The target was a tRNA/rRNA methyltransferase SpoU type domain-containing protein from Bacteria candidate phyla.

Target sequence: MSDKTFYLIAHNIRSLYNVGSIFRIADSFRVSKIYLTGYSGTPHNVRLRKTALGAEQNVPWEYSRQVKRLIHTLKQKKITIVGLENNISGTTLLNKFRPRFPLALLLGEEIAGIQKPLLRLCDSVVEIPMHGEKESLNVAVACGIACYHIRTEAG

Starting minibinder sequence: SRRELLRRMRQVLRILRMFKGPNPGYVAFILEIAIEGYRAEAAASGDGDADDEAEEYLRAFLRDDDDDDDN

The predicted pose of the binder on its target:
């Protein structure tokens, strides 16, 4: 078993383009599995597959409607749950974050982000340093930046 | 608009400089994702300069044919 197990939890991602991009990112950084939760689309949808460009065949994935149940299960397996969210208190800046594996990175809805009850289930929350920018990043872009850092810190 | 797209691309570049030296291939990959995401967002919001969801739908439909079918 690899000691660098890294999951993504894509919760309530509205755009099939974003989910496809997340698959491409996951493929590029050898994410161990993507959990698609809530109303996130899946690779059964041809629009997603056209955006994923085959990455959905390389990256294990599964759908789980109830994200809180999934998180509970992952925590029982000693997987650290890390939320990716900006503009809230108590976060760690991503560029200072030292990942511990196994971990699952939780991504939230494009506009509303991660709801507070889910944030409270995270063991920690990281935010991308925005250099004073007020506009939030696209969720797939944020995912890519986070995956890059997590895999290059390999820590 | 084109100006907003460029602004977002510059935002991504500024952010990436705060991390351990990303290689040019990774930078290009993330910028591509940002461009795709911006276009998807603009189409959904009905931006006055950009077409709406109908344009996004047509683009997806045409790429469903990809290479040899009608437009």
């Amino acid at each position: 078993m690899s000691d660098k197990t890294f999951y993504l939890i894509a919760h309530n991602i509205r755009s099939l383009y974003n989910v496809g991009s997340i698959f491409r990112i996951a493929d590029s950084f050898r994410v161990s599995k993507i959990y698609l939760t809530g109303y996130s689309g899946t690779p059964h949808n041809v629009r997603l597959r056209k955006t994923a460009l085959g990455a959905e065949q390389n990256v294990p994935w599964e759908y789980s409607r109830q994200v809180k149940r999934l998180i509970h299960t992952l925590k029982q397996k000693k997987i650290t749950i890390v939320g990716l969210e900006n503009n809230i208190s108590g976060t760690t800046l991503l560029n200072k974050f030292r990942p511990r594996f196994p971990l699952a990175l939780l991504l939230g809805e494009e506009i509303a982000g991660i709801q507070k009850p889910l944030l409270r289930l995270c063991d920690s929350v990281v935010e991308i340093p925005m250099h004073g920018e007020k506009e939030s990043l696209n969720v797939a872009v944020a995912c890519g930046i986070a995956c890059y850092h997590i895999r290059t810190e390999a820590g | 608009s084109r100006r907003e797209l460029l602004r977002r691309m510059r935002q991504v570049l500024r952010i990436l400089r705060m991390f351990k030296g990303p290689n040019p291939g990774y930078v290009a990959f993330i910028l591509e994702i940002a461009i795709e995401g911006y276009r998807a967002e603009a189409a959904a919001s009905g931006d006055g300069d950009a077409d709406d969801e109908a344009e996004e739908y047509l683009r997806a439909f045409l790429r469903d044919d990809d290479d040899d079918d009608d437009n």

The structures and outcomes described here were predicted rather than measured, and real binding may differ.

## Trial 1: positions 8 and 33

The binder received asparagine in place of Arg8, which had no lasting target contact, and tryptophan in place of Ile33, which lay against the target's Ser21, Ala140 and Val141. The predicted loss was large. The variant could not be placed reliably on the target. Tryptophan may have been too bulky, although the edits were not separated.

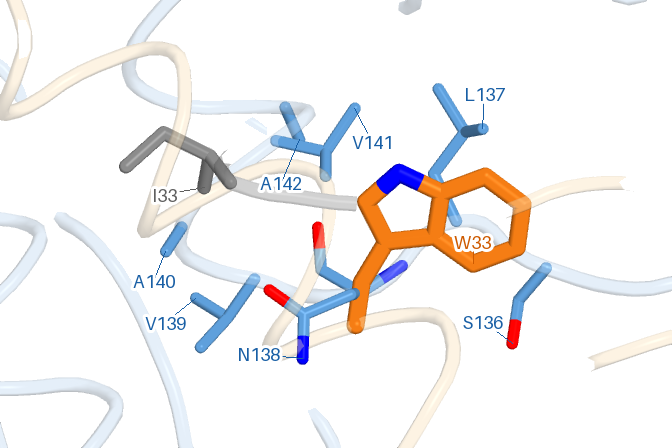
Tryptophan (orange) in place of Ile33 (gray), overlaid on the earlier pose, with target residues Ser136 to Ala142 (blue). Throughout, dashed lines are the polar contacts of just the one model drawn; the text goes by what most predictions agree on, which may be fewer bonds.

## Trial 2: position 41

Lysine went in place of Glu41, a second-helix binder residue that grazed the target's Asn138. The modelled interaction got weaker. Lysine found no regular partner, and binder Tyr26 lost its hydrogen bond to the backbone of target Gly144. The local contacts did not explain the result.

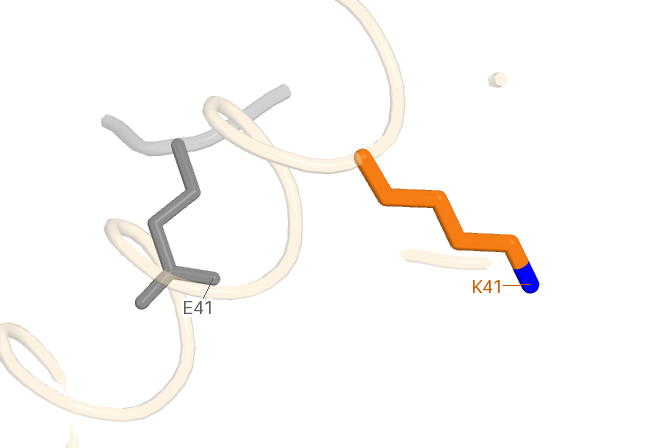
Lysine in place of Glu41, with the old binder overlaid on the new pose and no target residue close enough to draw.

## Trial 3: position 30

The edit was valine in place of Ile30, which rested on the target's Gly144. This made a much poorer predicted binder, with no dependable bound arrangement. Glycine leaves a hollow on a helix surface, and valine, one carbon shorter than isoleucine, probably filled it less well.

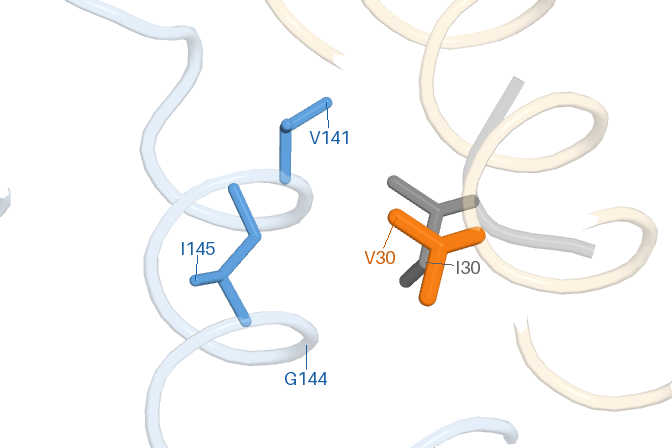
Valine in place of Ile30, with target Val141, Gly144 and Ile145.

## Trial 4: position 18

Glutamine was put in place of Met18, which ended the binder's first helix, touched target Pro129 and His131, and made a backbone hydrogen bond to target Asn95. The edit was predicted to be about neutral and was not kept. Glutamine hydrogen bonded to His131 and the backbone of Pro129, while the Asn95 bond disappeared and binder Phe19 left Pro129. These changes may have cancelled out.

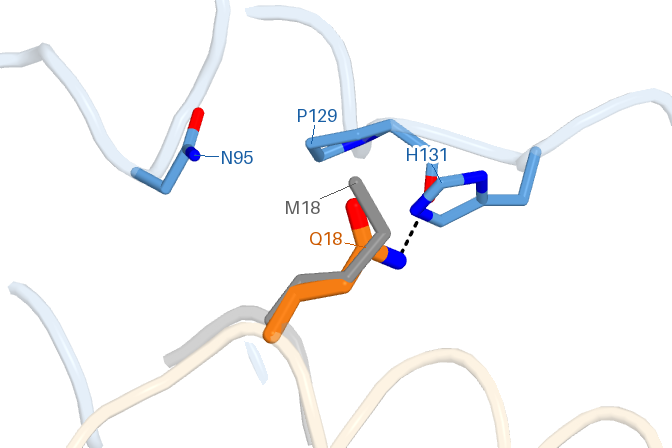
Glutamine in place of Met18, with target Asn95, Pro129 and His131.

## Trial 5: positions 33 and 41

This trial combined leucine in place of Ile33, next to target Ser21, Ala140 and Val141, with methionine in place of Glu41, at the edge of target Asn138. The pair was predicted to be strongly deleterious. No convincing complex emerged. Leucine matches isoleucine in size, so branching may matter at position 33, but replacing Glu41 had already been costly in trial 2.

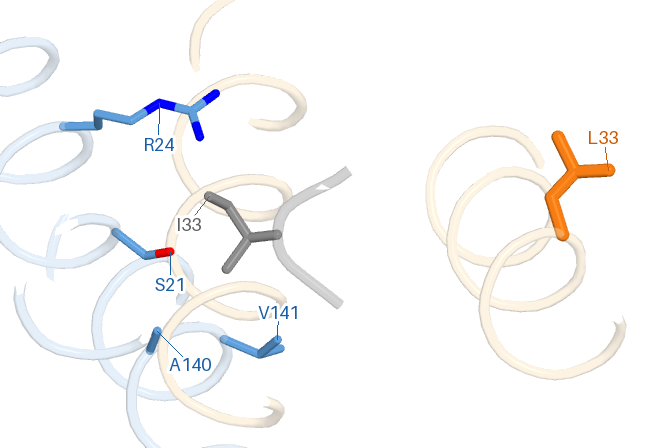
Leucine in place of Ile33, overlaid on the earlier pose, with target Ser21, Arg24, Ala140 and Val141.

## Trial 6: positions 40 and 64

The binder took glycine in place of Ala40, which met the target's Tyr17, and proline in place of Asp64, which had no settled target contact. The result was a predicted loss. Glycine only brushed target Ser15 and Tyr17, and proline stayed unengaged. Both residues tend to destabilize helices, which could have compounded the thinner contact.

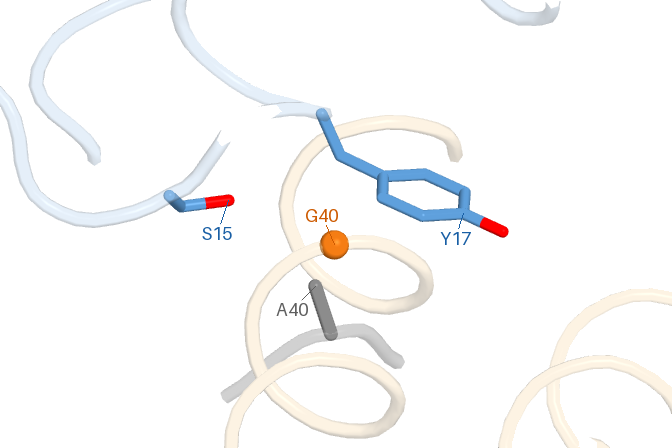
Glycine in place of Ala40, with target Ser15 and Tyr17.

## Trial 7: positions 18 and 26

Glutamine in place of Met18, beside target Asn95, Pro129 and His131, was paired with aspartate in place of Tyr26. The tyrosine had touched target Phe29 and Tyr148 and hydrogen bonded to the backbone of target Gly144 and Ile145. The modelled interaction got stronger, and this variant replaced the starting design as the running best.

Asp26 kept both aromatic neighbours, and Gln18 bonded to the backbone of Pro129. Along the binder's second helix, Phe29 reached the target's own Phe29, Ile30 reached target Ile145, and Glu36 gained a backbone hydrogen bond to target Tyr17. Since glutamine alone had been neutral, the gain probably required aspartate, whose smaller size may have let the helix settle closer.

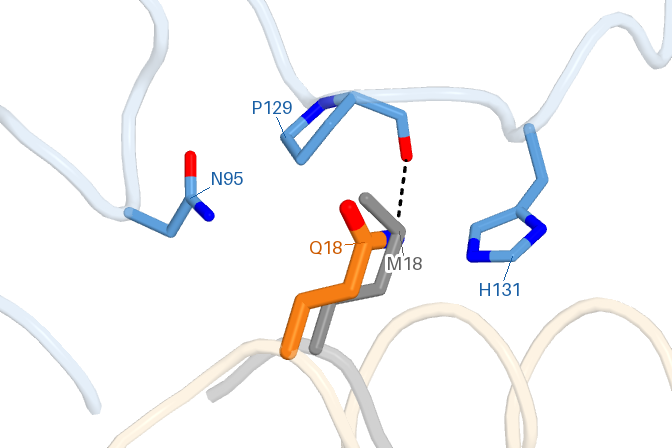
Glutamine in place of Met18, with target Asn95, Pro129 and His131.

## Trial 8: positions 30 and 36

Histidine went in place of Ile30, which covered target Gly144 and Ile145, and proline in place of Glu36, which formed a salt bridge with target Arg24 and a backbone bond to target Tyr17. A large predicted loss followed. The binder shifted, histidine bonded to target Ser28 instead, and the salt bridge vanished. A polar ring on a nonpolar patch and a proline within a helix were both plausible causes.

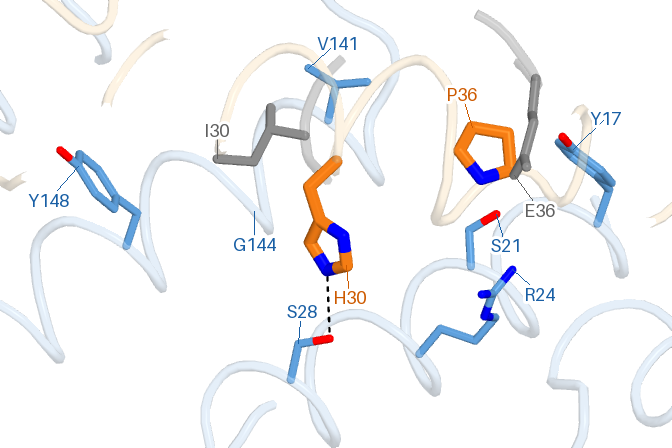
Histidine in place of Ile30 and proline in place of Glu36, with target residues including Tyr17, Arg24, Ser28 and Gly144.

## Trial 9: positions 30 and 32

The edits were valine in place of Ile30, over target Gly144 and Ile145, and glutamine in place of Glu32, a salt-bridge partner of target Arg24. The modelled interaction became much weaker. Valine touched target Phe29 and Gly144 but missed Ile145, and glutamine held no consistent contact. Valine's shorter reach probably hurt again, and the missing charge may have added to it.

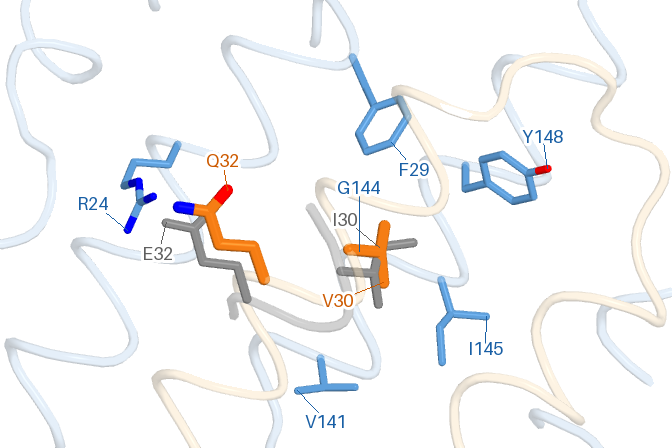
Valine in place of Ile30 and glutamine in place of Glu32, with target residues including Arg24, Phe29, Gly144 and Ile145.

## Trial 10: positions 16 and 40

The binder received phenylalanine in place of Leu16, which touched target Ile145, and histidine in place of Ala40, which touched target Tyr17. Together they were predicted to be beneficial, and both were carried forward. Phe16 spanned target Ile145 and Tyr148, while His40 stayed against Tyr17. Each ring may have offered a broader surface to a target tyrosine, but neither edit was tested alone.

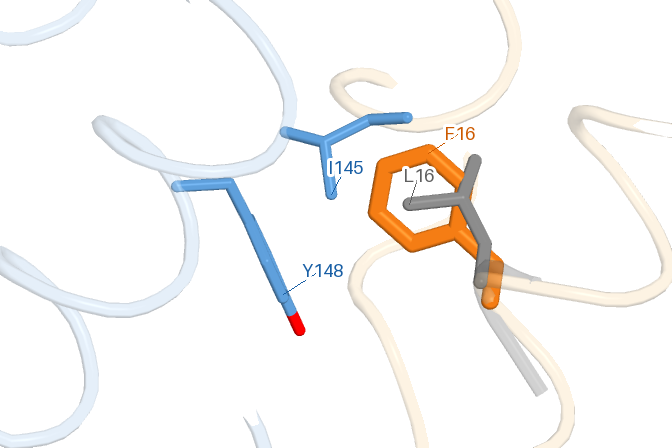
Phenylalanine in place of Leu16, with target Ile145 and Tyr148.

## Trial 11: position 29

Methionine was tried in place of the binder's Phe29, which lay across the target's Arg24, Ile25, Ser28 and Phe29. The variant was a far poorer predicted binder than the running best. Methionine retained only the contact with target Phe29, suggesting that this patch needed a broad, rigid ring and that hydrophobicity alone was not enough.

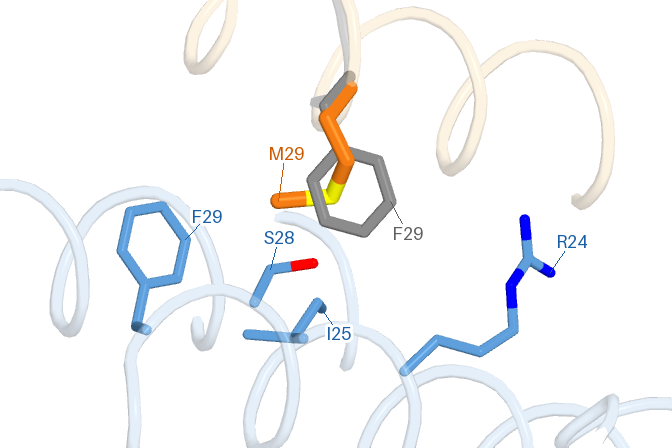
Methionine in place of binder Phe29, with target Arg24, Ile25, Ser28 and Phe29.

## Trial 12: positions 21 and 29

Serine went in place of Gly21, a loop residue skimming target Tyr148, and glutamate in place of binder Phe29, the ring covering target Arg24, Ile25, Ser28 and Phe29. The combination was predicted to be highly deleterious. Serine remained peripheral, while glutamate exchanged the ring's packing for a hydrogen bond to Ser28. Given trial 11, losing the ring was the likelier cause.

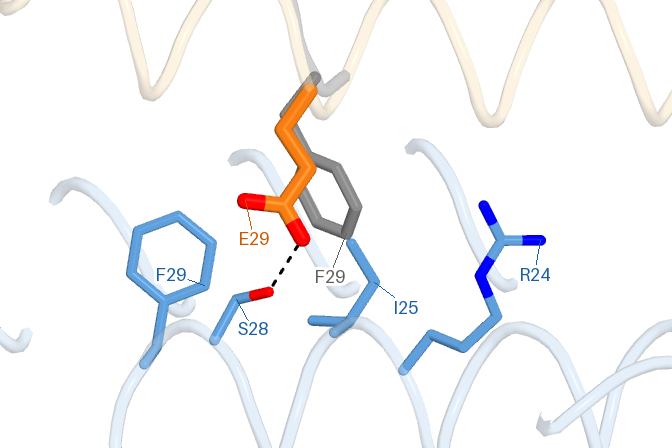
Glutamate in place of binder Phe29, with target Arg24, Ile25, Ser28 and Phe29.

## Trial 13: positions 21 and 23

The binder's loop took leucine in place of Gly21, which grazed target Tyr148, and arginine in place of Asn23, whose backbone hydrogen bonded to that tyrosine. The modelled interaction weakened. Both contacts persisted and so offered no explanation, though the loop may have depended on glycine's flexibility.

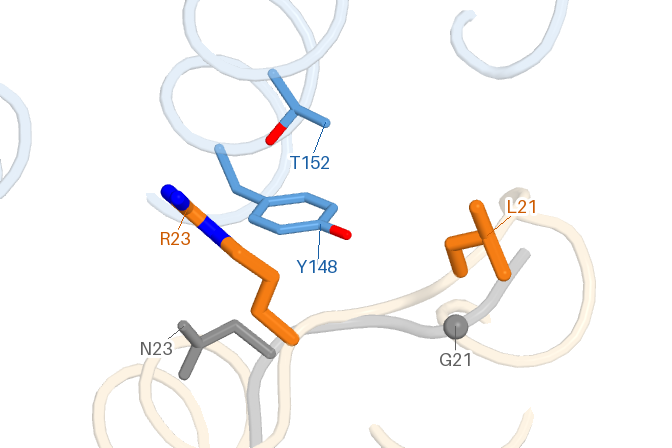
Leucine in place of Gly21 and arginine in place of Asn23, with target Tyr148 and Thr152.

## Trial 14: positions 19 and 22

Asparagine was put in place of Phe19, which sat among target Leu94, Asn95, Ile145, Tyr148 and His149, and lysine in place of Pro22, which lightly met Tyr148. This brought a large predicted loss. Asparagine reached only Tyr148, and the backbone bond to that residue passed from binder Asn23 to Lys22. Lost aromatic packing was a likely reason, possibly alongside a looser loop.

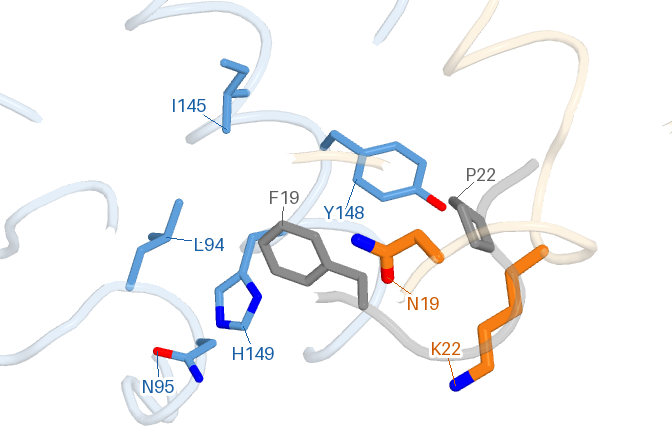
Asparagine in place of Phe19 and lysine in place of Pro22, with target Leu94, Asn95, Ile145, Tyr148 and His149.

## Trial 15: positions 16 and 18

The edits were tryptophan in place of Phe16, against target Ile145 and Tyr148, and methionine in place of Gln18, which touched target Asn95 and hydrogen bonded to target His131. Predicted binding was essentially unchanged, and the running best stood. Tryptophan kept only Tyr148, and methionine lay against target Asn95 and Pro129. Both positions seemed somewhat tolerant, unless opposing effects cancelled.

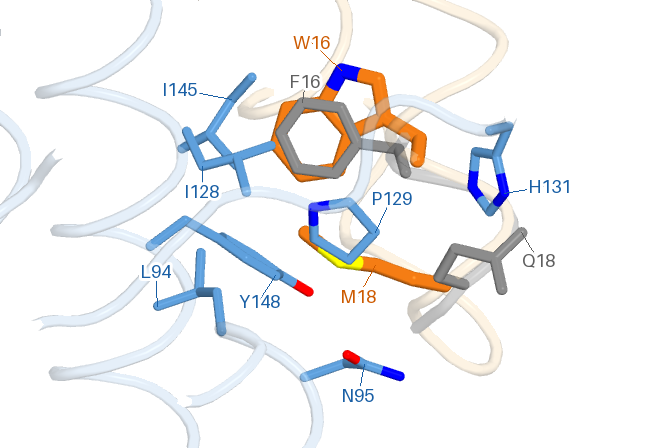
Tryptophan in place of Phe16 and methionine in place of Gln18, with target residues including Asn95, Pro129, His131, Ile145 and Tyr148.

## Trial 16: position 19

Tyrosine went in place of Phe19, the binder ring amid target Leu94, Asn95, Ile145, Tyr148 and His149. The edit gave a predicted gain and entered the running best. Tyrosine's packing narrowed to Tyr148 and His149, but it hydrogen bonded to His149, and binder Gln18 gained a bond to Asn95. Keeping a ring while adding these polar links apparently outweighed the losses, which included the salt bridge from binder Arg14 to target Glu133.

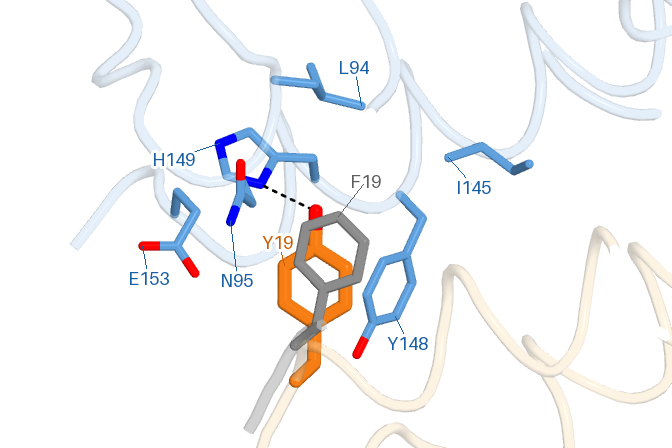
Tyrosine in place of Phe19, with target Leu94, Asn95, Ile145, Tyr148, His149 and Glu153.

## Trial 17: positions 33 and 34

The binder received phenylalanine in place of Ile33, by then against target Ser21, Ile25 and Ala140, and methionine in place of Ala34, which scarcely reached target Val141. The modelled interaction got much weaker. Phenylalanine traded Ala140 for target Arg24, methionine pressed on Val141, and binder Gln11 lost its hold on target Met130, Glu135 and Leu137. Added bulk from either edit may have levered the first helix away from that target loop.

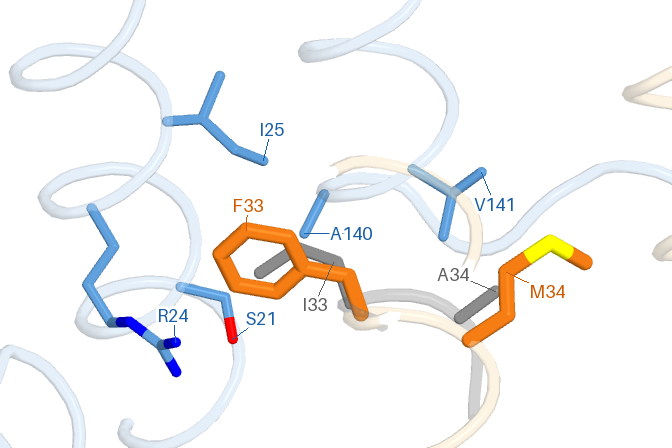
Phenylalanine in place of Ile33 and methionine in place of Ala34, with target Ser21, Arg24, Ile25, Ala140 and Val141.

## Trial 18: positions 16 and 36

Leucine in place of Phe16, which spanned target Ile145 and Tyr148, came with asparagine in place of Glu36, the partner of target Arg24 and Tyr17. The result was a much poorer predicted binder. Leucine touched only Ile145, asparagine kept the backbone bond to Tyr17 without the salt bridge, and binder Tyr19 lost its bond to target His149. Removing the ring, the charge or both could have been responsible.

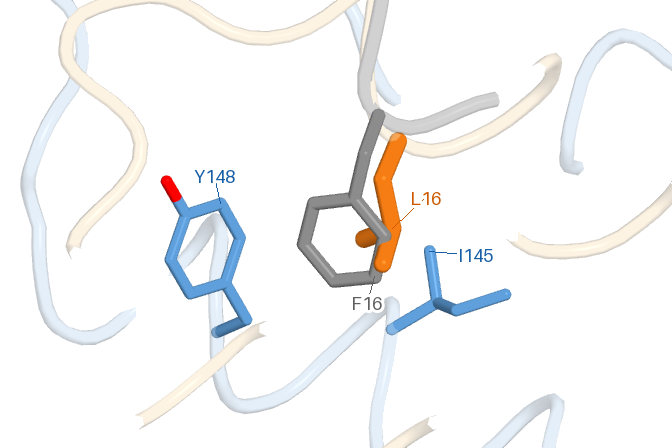
Leucine in place of Phe16, with target Ile145 and Tyr148.

## Trial 19: position 67

Alanine went in place of Asp67, a residue of the binder's third helix with no persistent target contact. The edit was predicted to be neutral and was not retained. Alanine was equally unengaged, which probably explained the lack of effect.

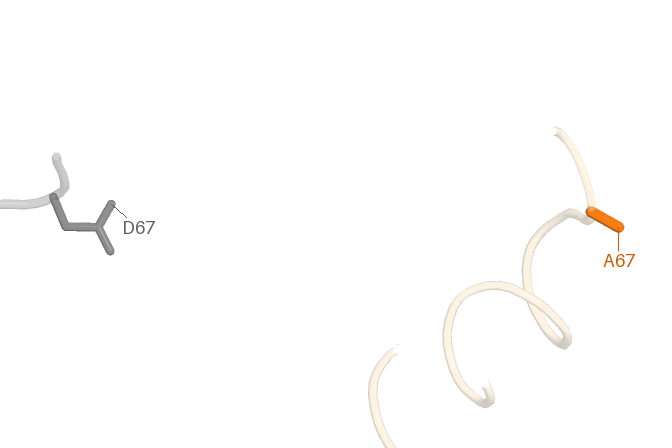
Alanine in place of Asp67, with the old binder overlaid on the new pose and no target residue close enough to draw.

## The overall best design

The design from trial 16 was the overall best, a far better predicted binder than the start, with a confidently modelled interface. It carried phenylalanine in place of Leu16, glutamine in place of Met18, tyrosine in place of Phe19, aspartate in place of Tyr26 and histidine in place of Ala40.

Final sequence: SRRELLRRMRQVLRIFRQYKGPNPGDVAFILEIAIEGYRHEAAASGDGDADDEAEEYLRAFLRDDDDDDDN

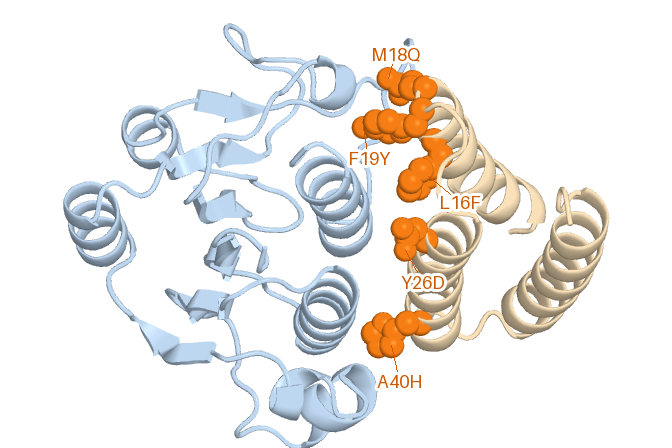
The whole final complex, with the target pale blue, the binder pale orange and the side chains that differ from the start as orange spheres.

## What the predictions favored

On the binder's second helix, the predictions favored closely fitted hydrophobic side chains: phenylalanine at position 29 across target Arg24, Ile25, Ser28 and Phe29, and isoleucine at position 30 over target Gly144. Single edits supported both. Paired edits also pointed to isoleucine at position 33 between target Ser21 and Ala140, glutamate at position 36 for target Arg24, a compact aspartate at position 26 and possibly histidine at position 40 against target Tyr17.

On the binder's first helix and following loop, they favored aromatic rings at positions 16 and 19 around target Tyr148, with tyrosine at 19 able to bond to target His149. Position 18 accepted glutamine or methionine. Binder Arg7, Gln11 and Ile15 held the target loop from Ile128 to Leu137, but were never varied.

The clearest things to avoid were removing the ring at binder position 29 and shortening Ile30, with a smaller predicted cost for lysine at position 41. With less certainty, the predictions also disfavored enlarging or reshaping binder Ile33, removing the ring at position 19, neutralizing the acids facing target Arg24, and putting proline or glycine into the binder's helices.